Designing a minibinder against a bacterial DUF2442 domain

This site posed a mixed chemical problem: a hydrophobic patch lay beside an arginine and several acidic loops, so a binder had to cover nonpolar surface without leaving nearby charges unpaired. The target was a bacterial DUF2442 domain-containing protein, and the binder was a helical minibinder of 74 residues. All structures and effects below came from comparing computed models, and none was measured.

Target sequence: MKFHKVKDVSALSNLRLNIQFTNGTTKIYDVAPLMQRFSVFKILGDEALFRDVKVEQGGYGIVWNDDLDLSCDEL

Starting binder: NRDVEKLKKMLKKIQKIVIAEAKKEKYTERETSILAMTLFGAGYRKSGLKVSPEEFHEIATEAAPEVLSILANQ

A model of the two together, with the target as the first chain:
């Protein structure tokens, strides 16, 4: 996947994210496989936490809290 | 700031966790890189250290070279 900085992120239903990149493209990202594969992501089953997603400073990824993020390399 | 050494210790510990988990769960290098990036990001945010991405990369390369080698191949 090409590396592009994140401009905006919003939570959708069913553990999905709408991600807008600085190059103008958008992507719907499904978080459920990450939760199945990595225990660190399983806390995203908490809907309030999942919806509290923000673009990381500098656009290098997205962040839910101090413990949990995804790099734009994975998005 | 003295927190650079704290960050190095944390990143070294994170490397051990990532390598052990990758071996236990039989992660691919892609999966290993996902776990490593998440845990490094958490370590950085908890450190309170304000360094550029380039400085962070230098610190991480010194503290966690095995993981950084995996990330470079992605």
């Amino acid at each position: 996947m090409k590396f592009h900085k994140v401009k905006d992120v919003s939570a959708l239903s069913n553990l999905r994210l709408n991600i807008q990149f600085t190059n103008g493209t958008t992507k719907i990202y499904d978080v459920a496989p990450l939760m199945q594969r990595f225990s660190v992501f399983k806390i995203l089953g908490d809907e309030a936490l999942f919806r509290d997603v923000k673009v990381e400073q500098g656009g290098y990824g997205i962040v839910w809290n101090d413990d949990l993020d995804l790099s734009c390399d994975e998005l | 700031n003295r927190d650079v050494e704290k960050l190095k210790k944390m990143l070294k510990k994170i490397q051990k966790i990532v390598i052990a988990e990758a071996k236990k769960e039989k992660y691919t290098e892609r999966e290993t890189s996902i776990l490593a990036m998440t845990l490094f990001g958490a370590g950085y945010r908890k450190s309170g250290l304000k360094v550029s991405p380039e400085e962070f990369h230098e610190i991480a390369t010194e503290a966690a070279p095995e993981v950084l080698s995996i990330l470079a191949n992605q």

In the starting model, the binder's second helix ran from the target's hydrophobic L34, F38 and F41 to its acidic D66, D67 and D69. Each variant was built on the current lead, the best design up to that point.

1. Adding I34V and R45K to the binder was predicted to make binding far weaker. Binder I34 had packed against target L34, F38, F41 and E74, while binder R45 paired with D69 and hydrogen-bonded to the D66 backbone. Valine is shorter and lysine lacks arginine's forked hydrogen-bonding tip, so either could have hurt. No reliable pose emerged, and the starting design remained the lead.

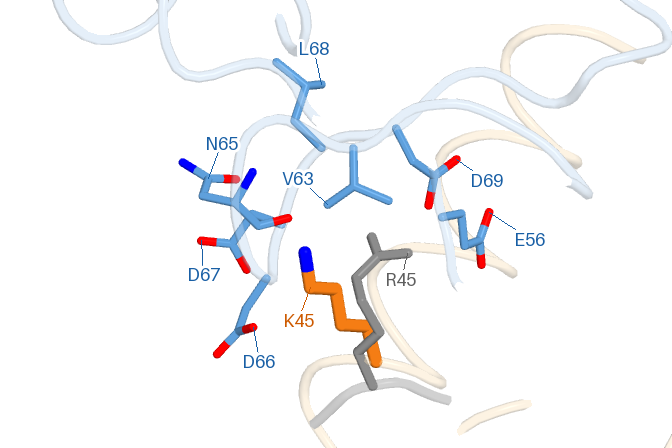
R45K overlaid on the earlier pose near target D66 and D69, with the old side chain gray, the new one orange and target residues blue. Here and below, any dashes link polar atoms that lie close in one sampled model; a bond that most other predictions lack is treated as absent in the text.

2. Once I34L and R45L were introduced, the design became a far weaker binder in the prediction, again without a dependable pose. Leucine at 34 kept the size but moved the branch, and at 45 it could not form the salt bridge to target D69. Both were discarded.

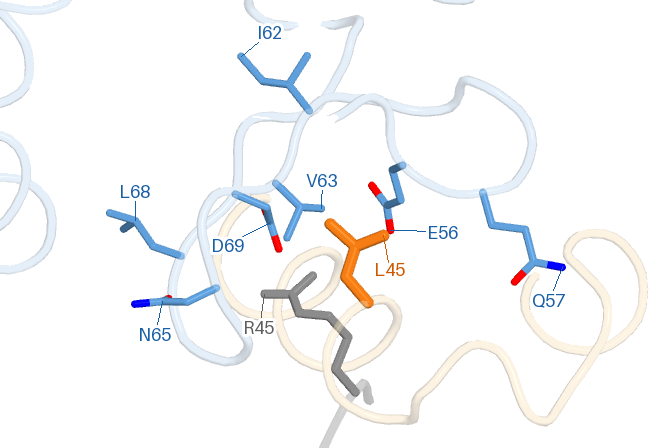
R45L overlaid on the earlier pose near target E56, V63 and D69.

3. For the M10E, A42S and T61L variant, predicted affinity rose, making it the current lead. Binder S42 still touched target D67, as alanine had, and its hydroxyl offered a plausible source of the gain, a new hydrogen bond to the D66 backbone. Positions 10 and 61 made no stable contact before or after. Elsewhere, binder E25 gained a salt bridge to target R37, and binder L35 lost touch with V40.

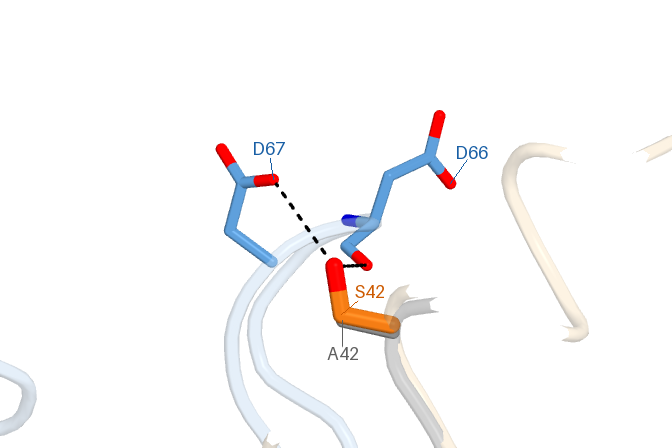
A42S beside target D66 and D67.

4. K9A with M37R amounted to a neutral change for predicted binding, and neither was kept. On the second helix, binder position 37 traded packing on target S71 for a salt bridge with D73, while position 9 stayed clear of the target. The new charge pair may merely have offset the lost packing and the cost of shedding water.

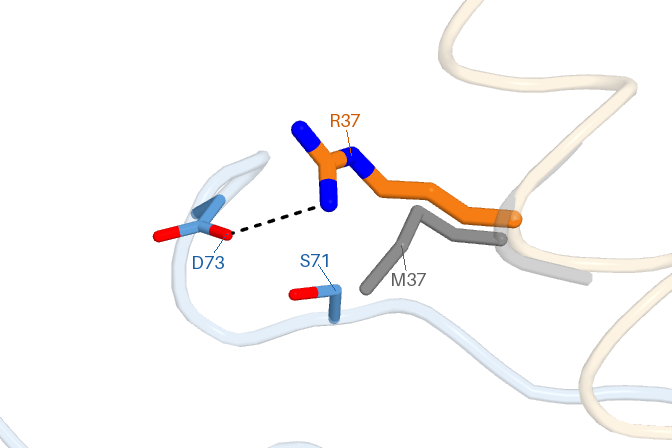
M37R beside target S71 and D73.

5. Adding E25D and R45Y was expected to weaken binding greatly, and they were dropped. Binder E25, on the first helix, had met target R37 through a backbone hydrogen bond and a salt bridge. Aspartate shortened its reach, while tyrosine at 45 removed the positive charge facing target D69. The model could not place this variant with confidence.

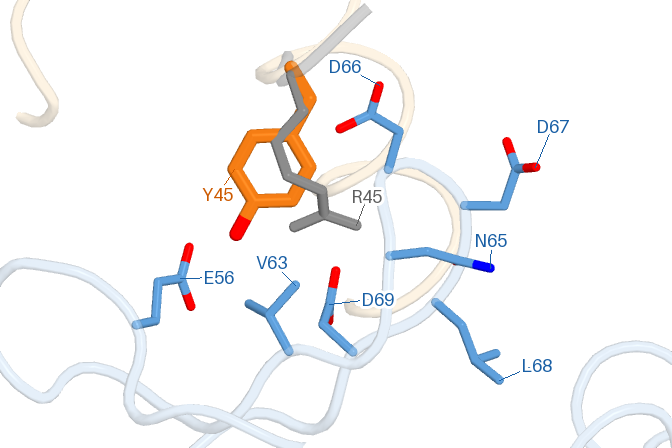
R45Y overlaid on the earlier pose near target D66, D67 and D69.

6. With E25Q and R30H in place, the modelled binder became far weaker, so the lead stood. Binder E25 and R30 had formed salt bridges with target R37 and E74, respectively. Glutamine is neutral and histidine mostly so, which may explain why no convincing pose remained.

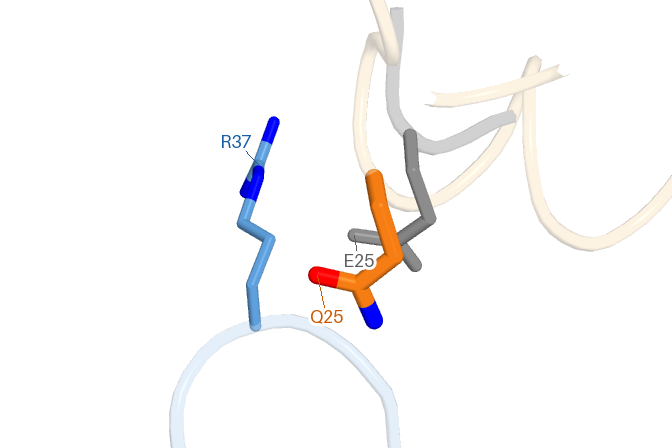
E25Q beside target R37.

7. For the Y27A, P53K and E54P variant, computed affinity fell sharply, and it was set aside without a trustworthy pose. The binder's loop residue Y27 had rested on target R37 and F38, and P53 and, lightly, E54 on target Y60. Losing the aromatic ring was one possible cause, and moving a proline further into the third helix was another.

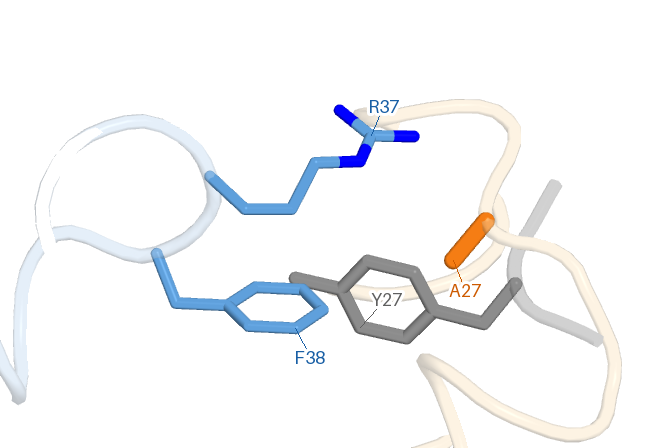
Y27A beside target R37 and F38.

8. E25Q with R30M came out as a large downgrade to predicted binding and was rejected. Methionine kept much of arginine's length but had no charge for target E74, and the pose was again uncertain. Because variant 6 also carried E25Q, the two binder positions could not be judged separately.

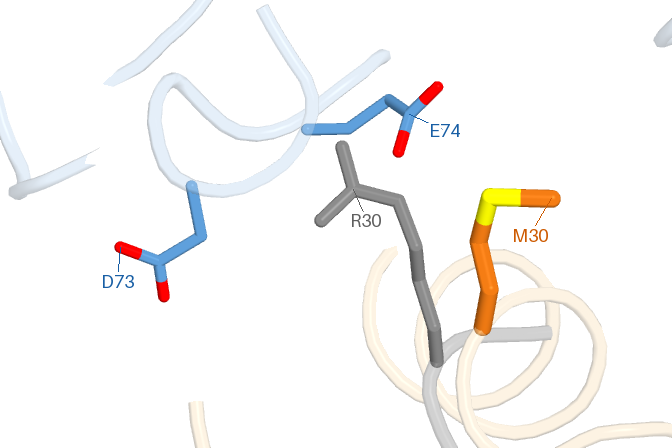
R30M overlaid on the earlier pose near target D73 and E74.

9. Adding L35Y, S42A and E54I was predicted to make binding no different, leaving the lead unchanged. Binder Y35 kept leucine's contact with target F38 and also reached V40, and binder R45 gained a salt bridge to E56. Binder A42 lost the hydrogen bond to target D66, and I54 lost a faint contact with Y60. Gains and losses may have cancelled, but the serine was evidently dispensable in this combination.

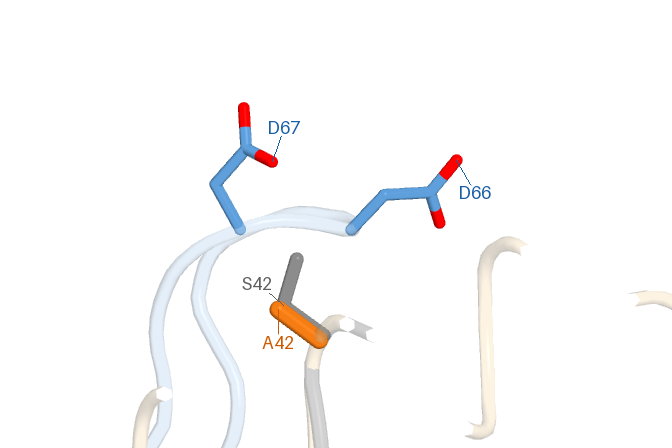
S42A beside target D66 and D67.

10. Once T28N and T38M were introduced, the design became a far tighter binder in the model and took the lead. Binder T38 had packed on target F41 and L68 and hydrogen-bonded to the D69 backbone. Methionine gave up that bond and lay across V40, F41 and D69, while loop position 28 made no lasting contact either way.

Binder R45 also gained target E56 and V63, and binder K46 settled against D66. However, binder E25 lost its salt bridge, and binder I34 and L35 lost target F41 and F38, respectively. A better fit along the acidic loops may have outweighed these losses.

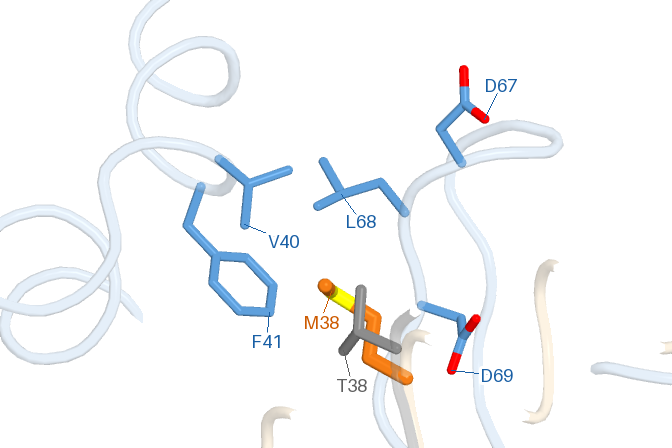
T38M beside target V40, F41 and D69.

11. For the Y27F, M38L and K46G variant, predicted affinity dropped steeply, and the lead was retained. The binder adopted a different pose, with position 27 moving from target R37 and F38 to L34, and L38 lying against target F41, I62 and W64. Glycine at 46 gave up the salt bridge to target D67 and may also have loosened the helix.

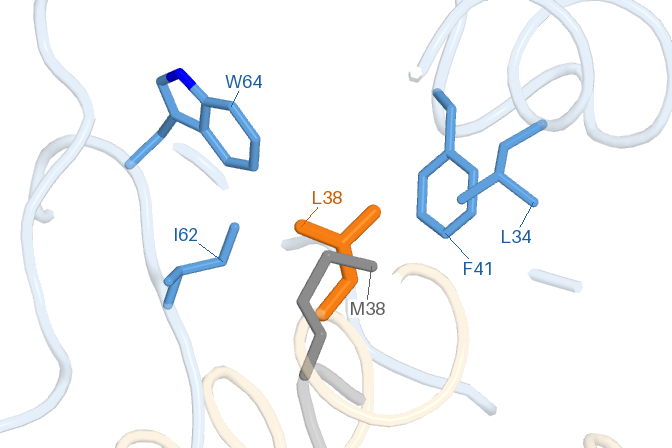
M38L near target F41, I62 and W64, with the old binder overlaid on the new pose.

12. Together, K26Q, R45A and E54K were a major downgrade to computed binding and were not kept. Binder K26 had only grazed target R37, and binder E54 had packed on Y60. R45A was the likeliest cause, since alanine could not replace the salt bridges to target E56 and D69, but there was no reliable pose to check.

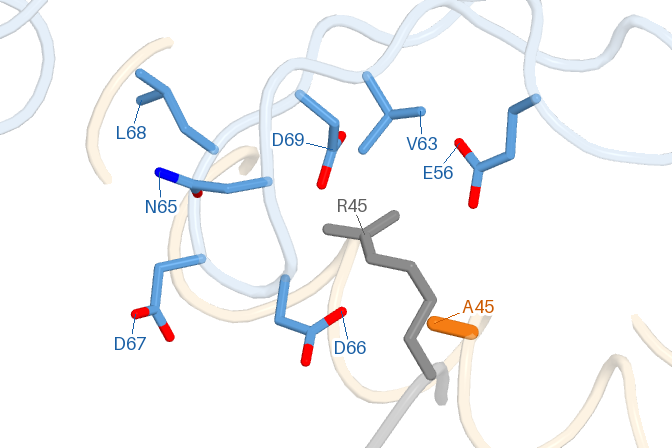
R45A overlaid on the earlier pose near target E56, D66 and D69.

13. Adding E25D, R45V and H57N was expected to make binding much weaker, so they too were dropped. Valine removed the charge at binder position 45 again. On the third helix, asparagine replaced a histidine that had packed on target F3 and Y60 and hydrogen-bonded to D73. With binder E25 also shortened and the pose unresolved, blame could not be assigned.

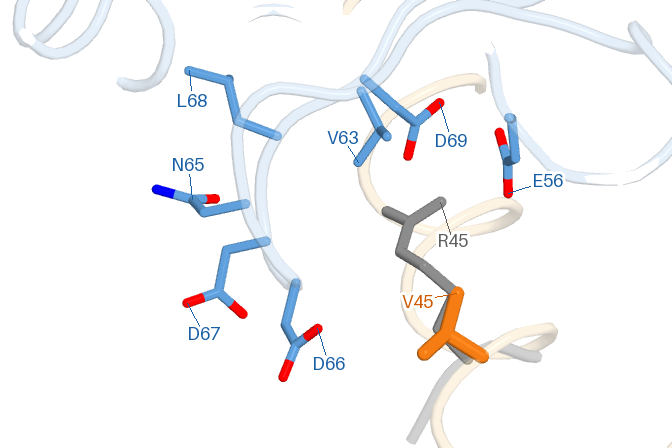
R45V overlaid on the earlier pose near target E56, V63 and D69.

14. With E31Y, S42H and H57N, the binder became far weaker in the prediction, and the lead held. In a shifted pose, binder Y31 touched target P33 and L34, whereas glutamate had paired with R37 and packed on F38. Binder H42 left target D66 for V63, L70 and the W64 backbone, N57 lost contact, and binder R30 lost its salt bridge to E74. The bulkier rings may have pushed the second helix out of register.

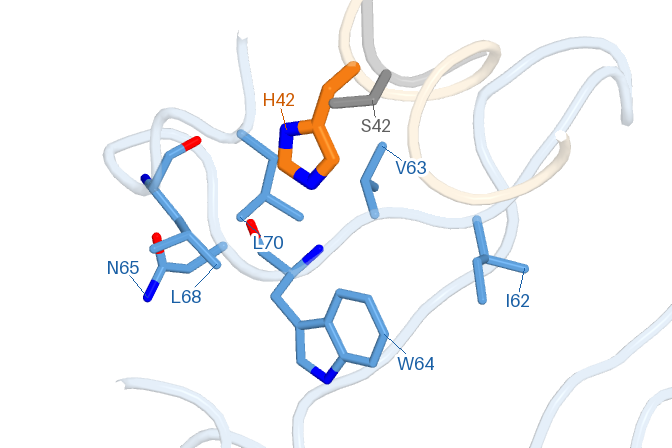
S42H near target V63, W64 and L70, with the old binder overlaid on the new pose.

15. For the K6L, M38T and P65K variant, predicted affinity rose, and it became the current lead. Threonine at binder position 38 gave up target V40, kept F41 and restored the hydrogen bond to the D69 backbone. Binder I34 and L35 regained target F41 and F38, and Y27 hydrogen-bonded to the target R37 backbone.

Both directions of the threonine and methionine swap had now accompanied a gain, so neither residue could be called superior. Only K6L, T28N and P65K separated this design from variant 3, and none had a steady target contact. The contacts left their benefit unexplained, though an effect on the binder's fold was possible.

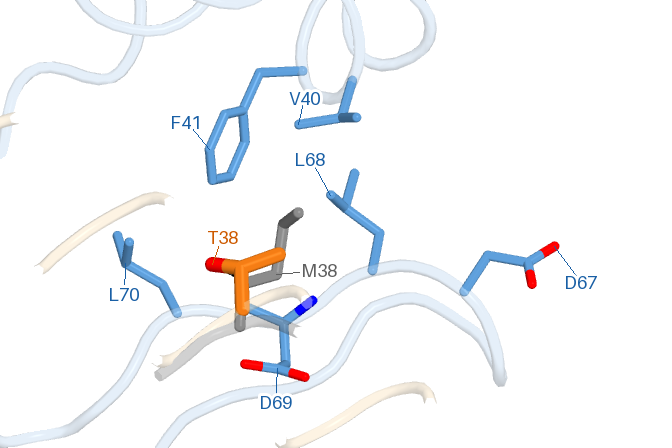
M38T beside target V40, F41 and D69.

16. Y27H, E31I and T38V amounted to a large downgrade to predicted binding and were discarded. Binder Y27 and E31 had both packed on target R37 and F38, and E31 had supplied a salt bridge that isoleucine could not. Valine matched threonine's shape but lacked a hydroxyl for the target D69 backbone. The model found no credible pose.

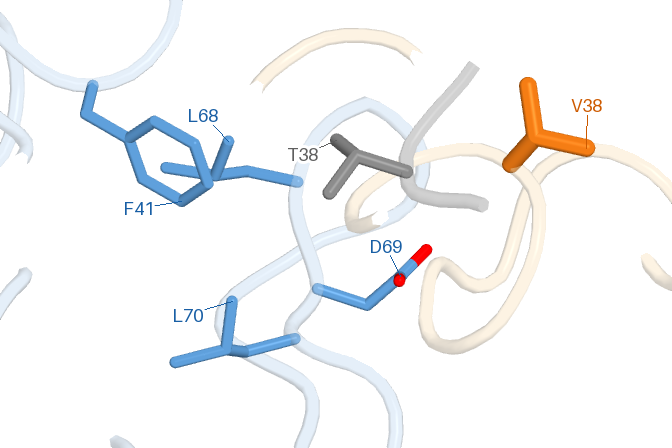
T38V overlaid on the earlier pose near target F41 and D69.

The best design overall was variant 15, carrying K6L, M10E, T28N, A42S, T61L and P65K. It had a confidently modelled interface and was predicted to bind far better than the starting design.

Final binder: NRDVELLKKELKKIQKIVIAEAKKEKYNERETSILAMTLFGSGYRKSGLKVSPEEFHEIALEAAKEVLSILANQ

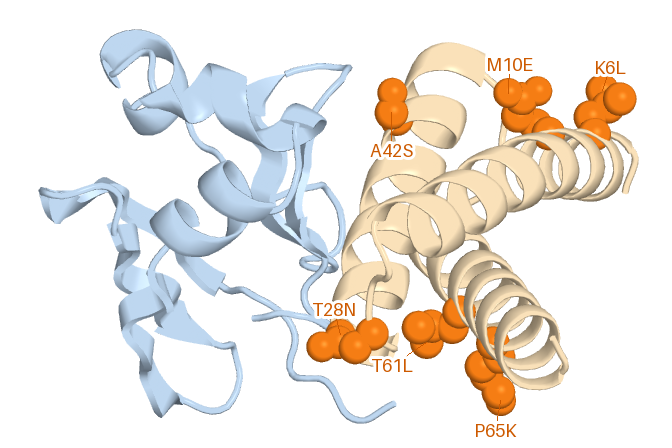
The final complex, with the target pale blue, the binder pale orange and side chains that differ from the start as orange spheres.

What this target wanted had to be inferred, because no mutation was tested alone. The predictions favored a hydrophobic center, with binder I34 and either leucine or tyrosine at 35 covering the patch around target F38. Threonine or methionine suited position 38 against target F41, and a small serine or alanine suited 42.

Around that center, they favored complementary charges: binder R45 for target E56 and D69, K46 for D67, R30 for E74, and E31 for R37. Binder E25 and Y27 also held target R37, while H57 lay against F3 and Y60. The clearest thing to avoid was replacing R45, since every variant that did so, even with lysine, was predicted to be far weaker. The models also disfavored combinations that altered E25, Y27 or I34, removed those salt bridges, or put a bulky residue at 42.